Biochemist: The target is a STAS-like domain-containing protein from Weissella: MKEQVIKLFEILGKEKGLDQHDGEIIHEIIATNIKNQTKSIVDFSGLSVIPSFFINHAIGQLYSEYSSNTLNDYVSFDVDTLTPTQIKQIKIAMSIARTQLSSEELDADER

The starting nanobody, numbered sequentially, is: QVQLVESGGGSVQAGGSLRLSCAASGYTSSLKIMGWFRQAPGKEREGVAALNTGDGSTYYADSVKGRFTVSLDNAKNTVYLQMNSLKPEDTALYYCAANPEDIFGRGNSRFYDYWGQGTQVTVSA

Co-folded model of the target and the binder:
Amino acid sequence: MKEQVIKLFEILGKEKGLDQHDGEIIHEIIATNIKNQTKSIVDFSGLSVIPSFFINHAIGQLYSEYSSNTLNDYVSFDVDTLTPTQIKQIKIAMSIARTQLSSEELDADER
Amino acid sequence: QVQLVESGGGSVQAGGSLRLSCAASGYTSSLKIMGWFRQAPGKEREGVAALNTGDGSTYYADSVKGRFTVSLDNAKNTVYLQMNSLKPEDTALYYCAANPEDIFGRGNSRFYDYWGQGTQVTVSA
């Protein structure tokens, strides 16, 4: 499988102040790679502040377009470029992105 | 709320086989990824194999491809790791892990919420 390292700092030219538009740029790169059967490895080096709004638009919203299995095959994070706090933020963003599906599943499969 | 219990570890000579088991209990219907990690003394915990409980797709570290097989028995909520052609470098404490959400980097330990206690595998030359 082809792989591409997605170096966020190099692409966006910013260490902080990341916004929704920055998120949409990264989202489109990853989505294009999925279509081309290319794995995206996201590199967070050089970033100081990673807002959850950016993560949600770049990464979290992929769950509205792709299955979890597709995303696990085609997207990964270079965890050595992330702090423990940033990892937690990413997990929260991905959990929030799936909340609408979880609400529907909860209604159908009450626990 | 999820409990994972590993078994099946032990000592074996190089070239041998072992089968590890991980029984899951509690709120197990929420688990979407189950997998195996290992940690040798003085080294970081590394991903070995994982299985998506929905579609059965698998992940294997390059060092174990063709030798190890992960599988799931849904009726028993038990994931297995069949380890064949074992080498001394496979010696490690093996952990079962699971997560309620699909996550990127199935081999990345920092993304798994639930962990077992570990079972020792020792492969002698």
């Amino acid at each position: 499988m082809k792989e591409q390292v997605i170096k966020l700092f190099e692409i966006l030219g910013k260490e902080k102040g990341l916004d929704q538009h920055d998120g949409e740029i990264i989202h489109e790169i990853i989505a294009t790679n999925i279509k081309n059967q290319t794995k995206s490895i996201v590199d967070f080096s050089g970033l100081s502040v990673i807002p959850s709004f950016f993560i949600n638009h770049a990464i979290g919203q992929l769950y509205s377009e792709y299955s979890s299995n597709t995303l696990n095959d085609y997207v990964s994070f270079d965890v050595d470029t992330l702090t423990p706090t940033q990892i937690k933020q990413i997990k929260i963003a991905m959990s929030i992105a799936r909340t609408q599906l979880s609400s529907e599943e909860l209604d159908a499969d009450e626990r | 709320q999820v409990q994972l219990v590993e078994s099946g570890g032990g000592s074996v000579q190089a070239g041998g086989s072992l089968r590890l088991s991980c029984a899951a209990s509690g709120y197990t219907s929420s688990l979407k990824i189950m997998g195996w990690f290992r940690q040798a003394p003085g080294k970081e915990r590394e991903g070995v194999a994982a299985l998506n409980t929905g579609d059965g797709s698998t992940y294997y570290a390059d060092s174990v491809k063709g030798r190890f097989t992960v599988s799931l028995d849904n009726a028993k909520n038990t994931v297995y790791l069949q380890m064949n052609s074992l080498k001394p470098e496979d010696t490690a404490l093996y952990y079962c892990a699971a997560n309620p959400e699909d996550i990127f980097g199935r081999g990345n330990s920092r993304f798994y919420d639930y962990w077992g206690q570990g079972t020792q595998v020792t492969v002698s030359a």

Structural biologist: All structures and binding outcomes here are computer predictions, not measurements.

Biochemist: Where does N108L/F111Y land relative to the starting design?

Structural biologist: Below it, by prediction. In the binder's CDR3, N108 rests on target V79, and F111 on target F77, V79, I87 and K91. The variant has no reliable pose. A hydroxyl may suit that largely greasy patch poorly, but either change could be responsible.

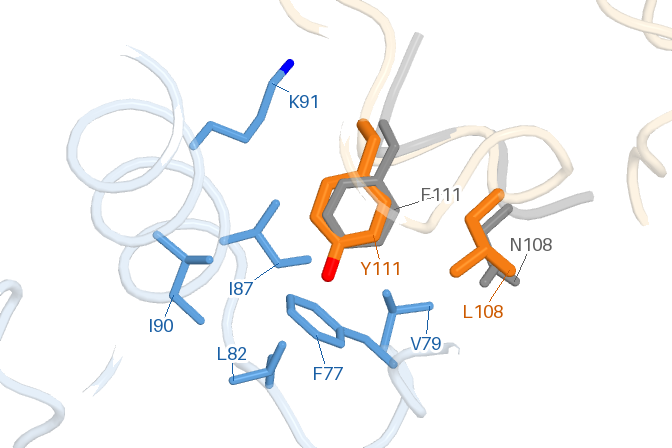
F111Y/N108L near target F77, V79, I87 and K91, with old side chains gray, new ones orange and target residues blue. Each close-up shows one of several predicted models, with close polar atoms joined by dashes; some don't hold up in repeat predictions, and the text doesn't count them.

Biochemist: How does G105L fare against the incumbent?

Structural biologist: About equally, in the model. This CDR3 glycine only grazes target N72, while leucine reaches target S76 and F77. Binder F104 gains N72, but binder F111 loses F77, so the gains may be offset.

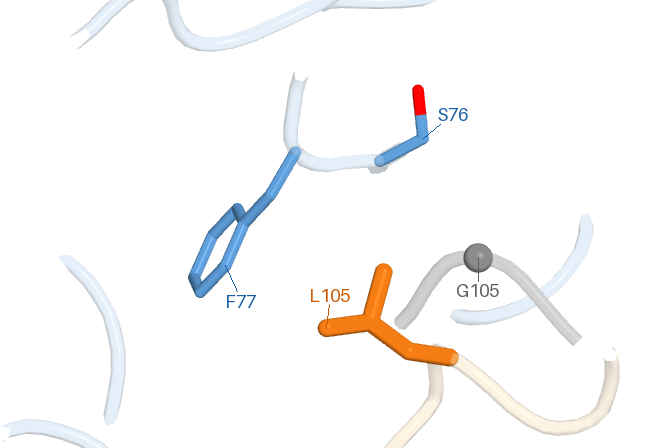
G105L beside target S76 and F77.

Biochemist: Suppose I order D102N/F104Y. Should it bind better or worse?

Structural biologist: Worse; predicted binding drops. In CDR3, D102 makes a backbone hydrogen bond to target Y63, and F104 nestles among target I59, Y63, L71, V75 and F77. With the charge removed and a hydroxyl added, no dependable pose emerges, and the effects can't be separated.

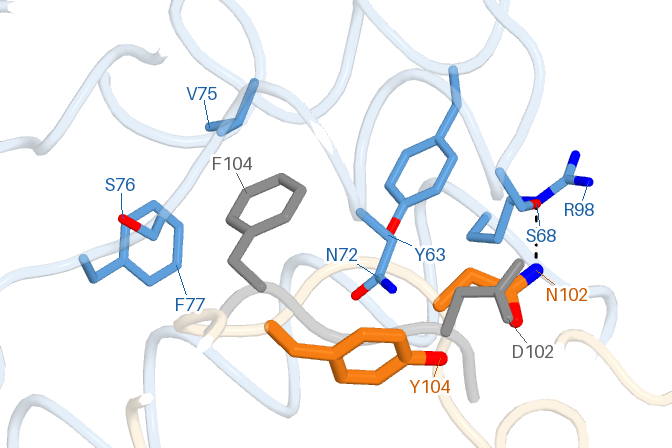
F104Y/D102N with target Y63, V75, F77 and R98.

Biochemist: What is the impact of D102R/G105K?

Structural biologist: Predicted binding strength decreases. The incumbent touches target Y63 and, faintly, N72 through these positions; the variant has no trustworthy placement. Added positive charge might be unwelcome near target R98, though that is inference.

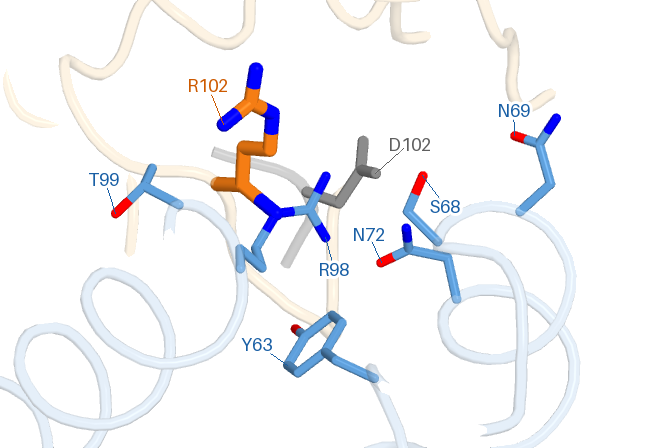
D102R with target Y63, N72 and R98.

Biochemist: Where does R106Y land?

Structural biologist: Far above the incumbent in the predictions, and it takes over. The CDR3 arginine hydrogen-bonds to target N69 and leans on N72. Tyrosine keeps leaning on N72 and trades the N69 bond for a backbone hydrogen bond with N72. Binder N99 also gains a hydrogen bond to target K91, and binder I103 reaches target S95. Perhaps tyrosine seats the whole loop better.

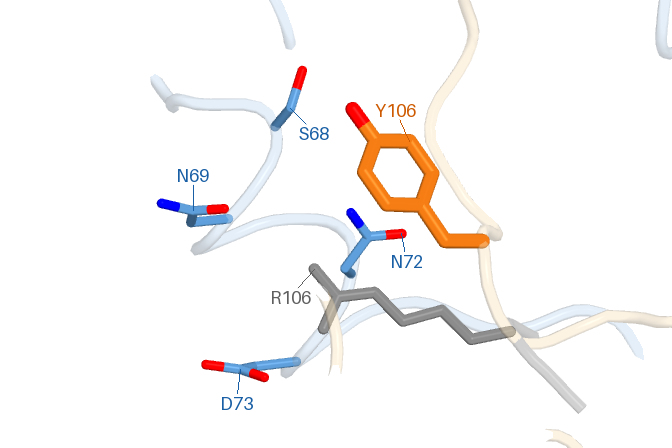
R106Y beside target S68, N69, N72 and D73.

Biochemist: How does F111Y/Y112F fare?

Structural biologist: Far worse, as modelled. F111 covers target F77, I87 and K91, with a backbone hydrogen bond to K91; its CDR3 neighbor Y112 has no lasting contact. The variant's pose is uncertain. Both losing variants with F111Y cast suspicion on its hydroxyl, but neither isolates it.

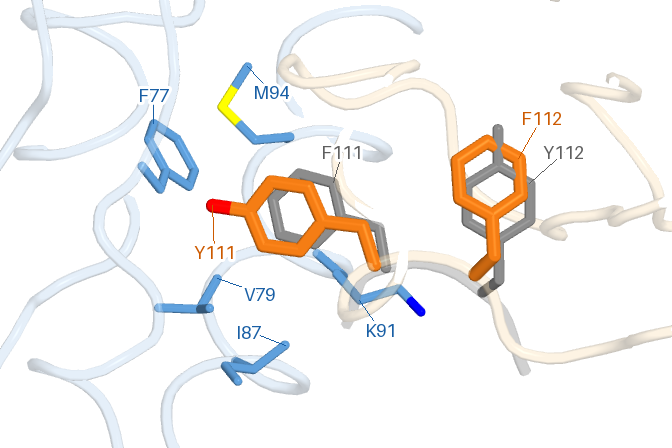
F111Y/Y112F with target F77, V79, I87 and K91.

Biochemist: Would I103P/N108S bind better or worse?

Structural biologist: Much worse; expected binding falls sharply. In CDR3, I103 lies against target K91, M94 and S95, while N108 just brushes target F77 and V79. No convincing pose remains. Proline could distort the loop and sacrifice packing, although serine may contribute.

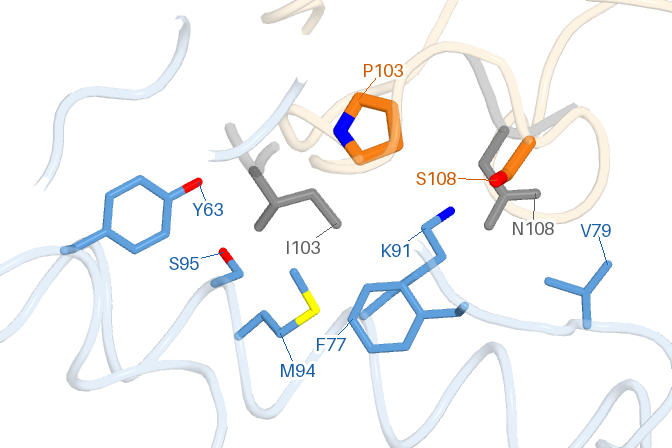
I103P/N108S laid onto the earlier design's pose, with target V79, K91, M94 and S95.

Biochemist: What does Y112R do to binding?

Structural biologist: Computed binding strength decreases greatly. Y112 has no steady target partner, yet arginine leaves the complex without a reliable pose. The contacts don't explain this; the aromatic ring may support CDR3's shape.

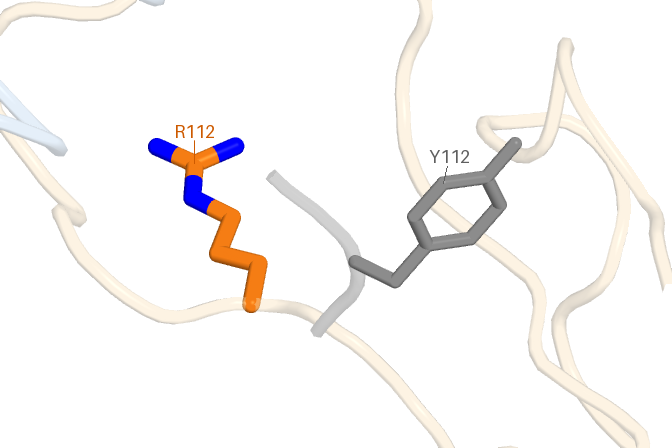
Y112R laid onto the earlier design's pose, with no target residue close enough to draw.

Biochemist: Where does I103E/F104L land?

Structural biologist: Far below the incumbent, by prediction. I103 and F104 both touch target M94, and F104 also fills the hydrophobic pocket around target Y63. The variant can't be placed with confidence. Putting a charge against methionine and shrinking the pocket's occupant could each be costly.

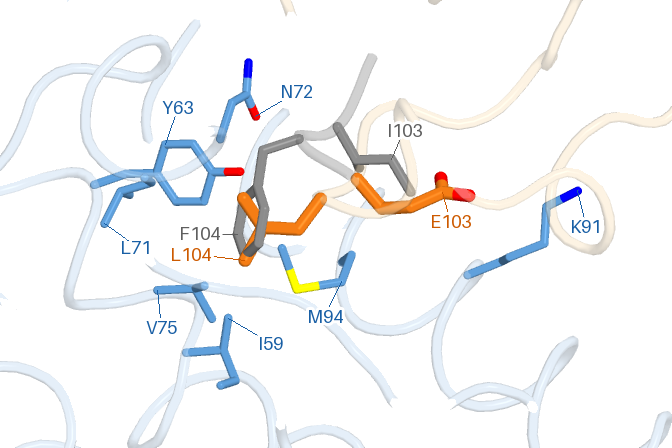
F104L/I103E with target I59, Y63, L71, V75 and M94.

Biochemist: How does D55V fare?

Structural biologist: It is predicted to fare worse. D55, in CDR2, sits at the edge of contact with target R98; valine has no stable partner. Binder R110 gains a salt bridge to target D80, without rescuing it. Losing an acid near R98 plausibly removes a useful attraction.

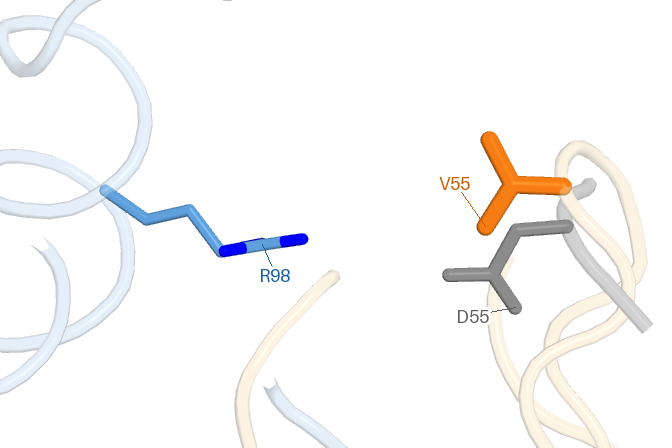
D55V near target R98.

Biochemist: If I order F104Y alone, should it bind better or worse?

Structural biologist: Neither; predicted binding is about the same. Tyrosine preserves phenylalanine's pocket contacts and adds a hydrogen bond to the backbone of target I59, perhaps repaying the cost of burying a hydroxyl. That points toward D102N in the earlier pair, though the incumbent has since changed.

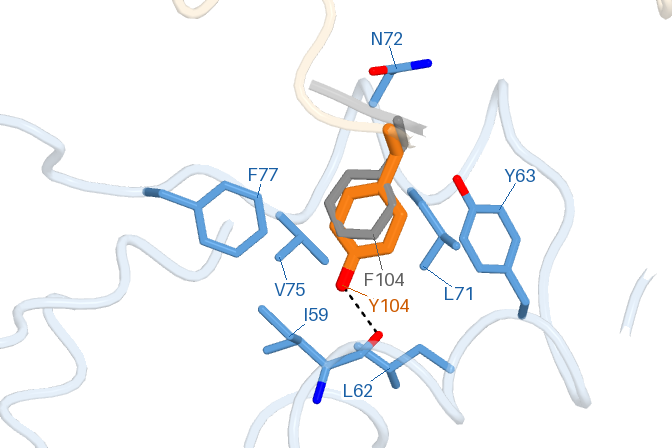
F104Y among target I59, Y63, L71, V75 and F77.

Biochemist: What is the impact of Y106F?

Structural biologist: Modelled binding strength drops steeply. Both residues lie against target N72 and make the same backbone hydrogen bond, so the contacts offer no explanation. Only the hydroxyl differs, which suggests that a ring alone is insufficient beside this polar surface.

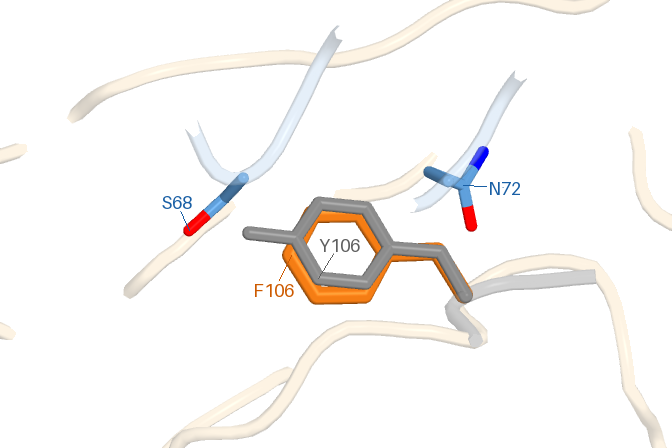
Y106F beside target S68 and N72.

Biochemist: Where does F104L/F111L land?

Structural biologist: Far lower, in the model. L104 keeps packing against target Y63, L71 and V75 but loses I59, F77, M94 and the backbone bond to Y63. L111 keeps its backbone bond to target K91 but packs only against V79. Binder E101 and I103 also let go of target S95. Leucine seems too small for one or both sites.

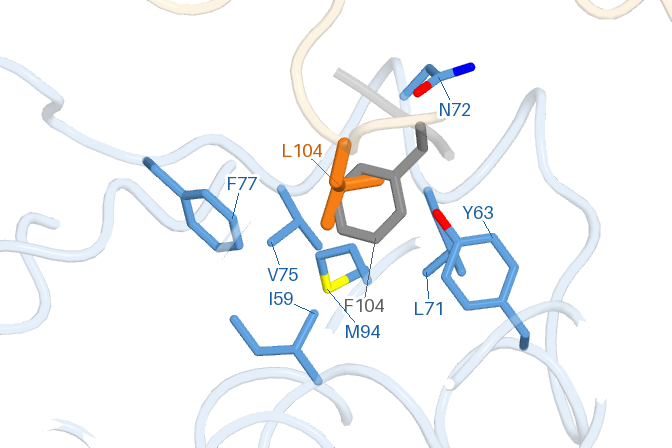
F104L among target I59, Y63, L71, V75, F77 and M94.

Biochemist: How does I103T/Y106R fare?

Structural biologist: Far worse, the predictions say. Threonine retains target M94 but loses K91 and S95. Arginine touches target N72 without the backbone bond, and binder F104 loses its bond to Y63. New contacts with target V79 don't compensate. Undoing the favorable R106Y probably hurts, which obscures threonine's share.

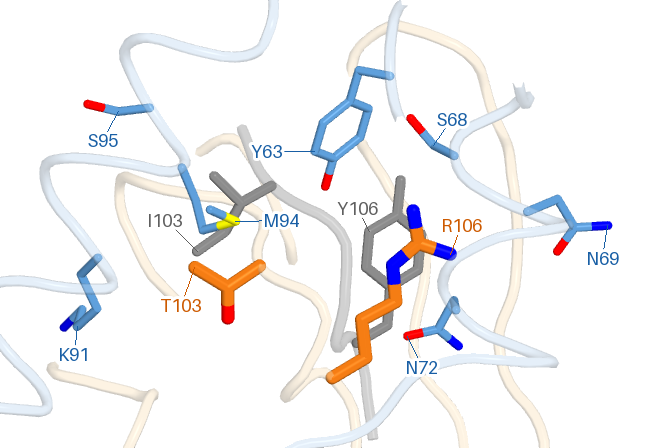
I103T/Y106R with target N72, K91, M94 and S95.

Biochemist: Would F111W bind better or worse?

Structural biologist: Neither; computed binding is similar, so the incumbent stays. Tryptophan keeps phenylalanine's contacts and adds target V79, whose backbone now hydrogen-bonds to binder R110, while binder I103 loses target S95. The patch apparently accepts a bigger ring without rewarding it.

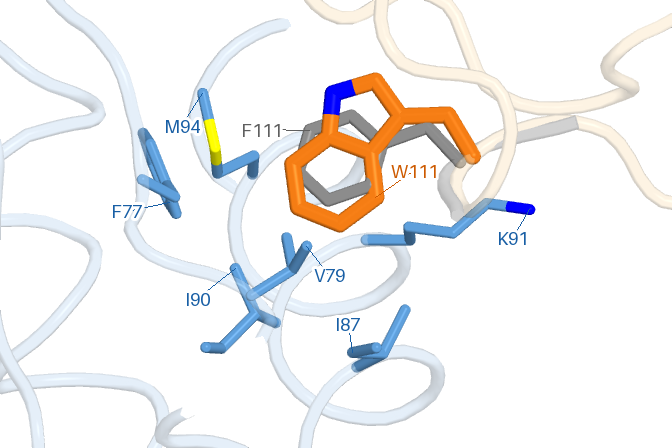
F111W with target F77, V79, I87 and K91.

Biochemist: What does Y106N/R110T do?

Structural biologist: Predicted binding strength decreases sharply. Y106 lies on target N72, and CDR3's R110 on target V79 and I87. With both shortened, no credible pose appears. Losing tyrosine could suffice, given Y106F, so threonine's effect is unknown.

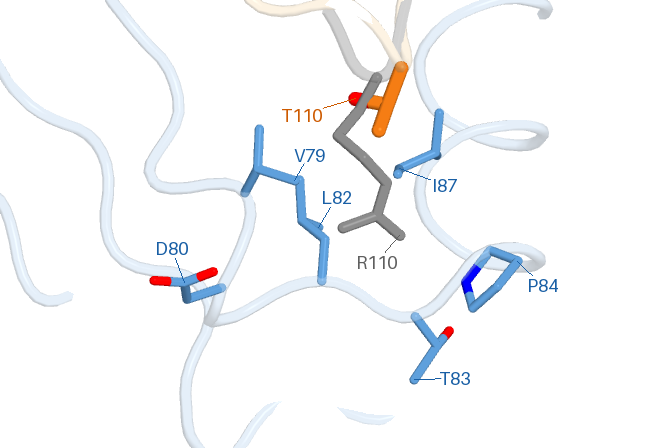
R110T near target V79, D80 and I87.

Biochemist: Where does T58Y/R110I land?

Structural biologist: Far above the incumbent, by prediction, and it is kept. In CDR2, T58 scarcely reaches target N69; tyrosine packs against it and forms backbone hydrogen bonds with N69 and N72. Isoleucine keeps arginine's contacts with target V79 and I87, plausibly a better match for those nonpolar residues. Binder Y59 gains target N72, and binder N108 gains target S76 and a hydrogen bond to F77's backbone, though binder F111 loses I87. Neither change can take sole credit.

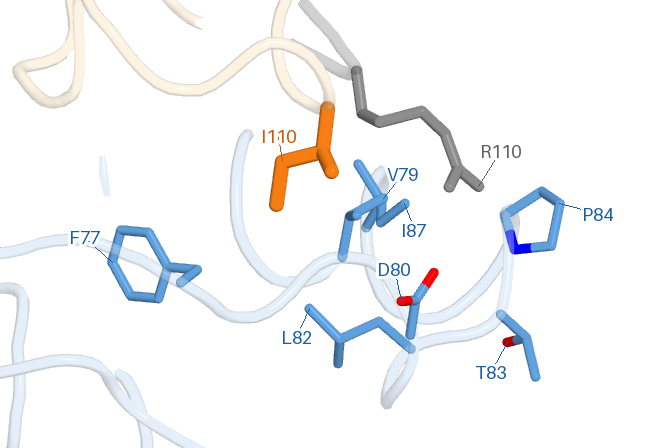
R110I near target V79, D80 and I87.

Biochemist: Which design is best overall?

Structural biologist: The one carrying T58Y/R106Y/R110I, predicted to bind far better than the start, with a confidently modelled interface: QVQLVESGGGSVQAGGSLRLSCAASGYTSSLKIMGWFRQAPGKEREGVAALNTGDGSYYYADSVKGRFTVSLDNAKNTVYLQMNSLKPEDTALYYCAANPEDIFGYGNSIFYDYWGQGTQVTVSA

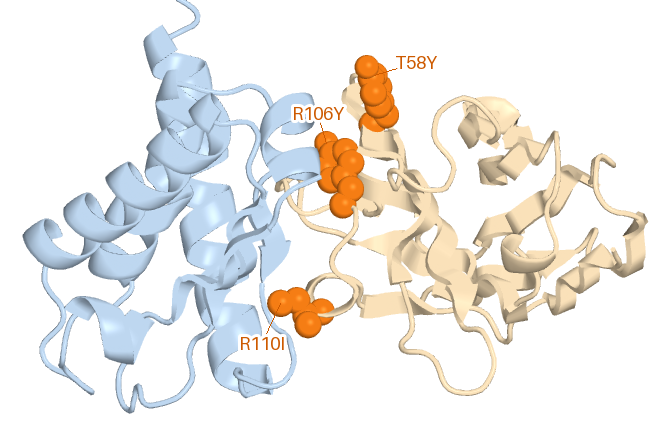
The final complex, target pale blue and binder pale orange, with side chains that differ from the start as orange spheres.

Biochemist: What does this target want from a binder?

Structural biologist: The predictions favor aromatic anchors in CDR3: phenylalanine or tyrosine at binder 104, in the target's I59, Y63, L71, V75, F77 and M94 pocket, and phenylalanine or tryptophan at 111, against target F77 and K91. They favor tyrosine specifically at 106, beside target N72, and isoleucine at 103, on target M94. Binder Y58, by target N69, and I110, on target V79 and I87, are favored as a pair.

Acids appear to suit the target's basic residues: in the final model, binder D55 and D102 form salt bridges with target R98, and binder D113 with target K91.

The predictions argue against removing the hydroxyl at 106, putting valine at 55, or putting arginine at 112, even though Y112 makes no steady contact. On evidence from paired changes only, they also disfavor shrinking the anchors to leucine, tyrosine at 111, losing the acid at 102, and proline or polar residues at 103.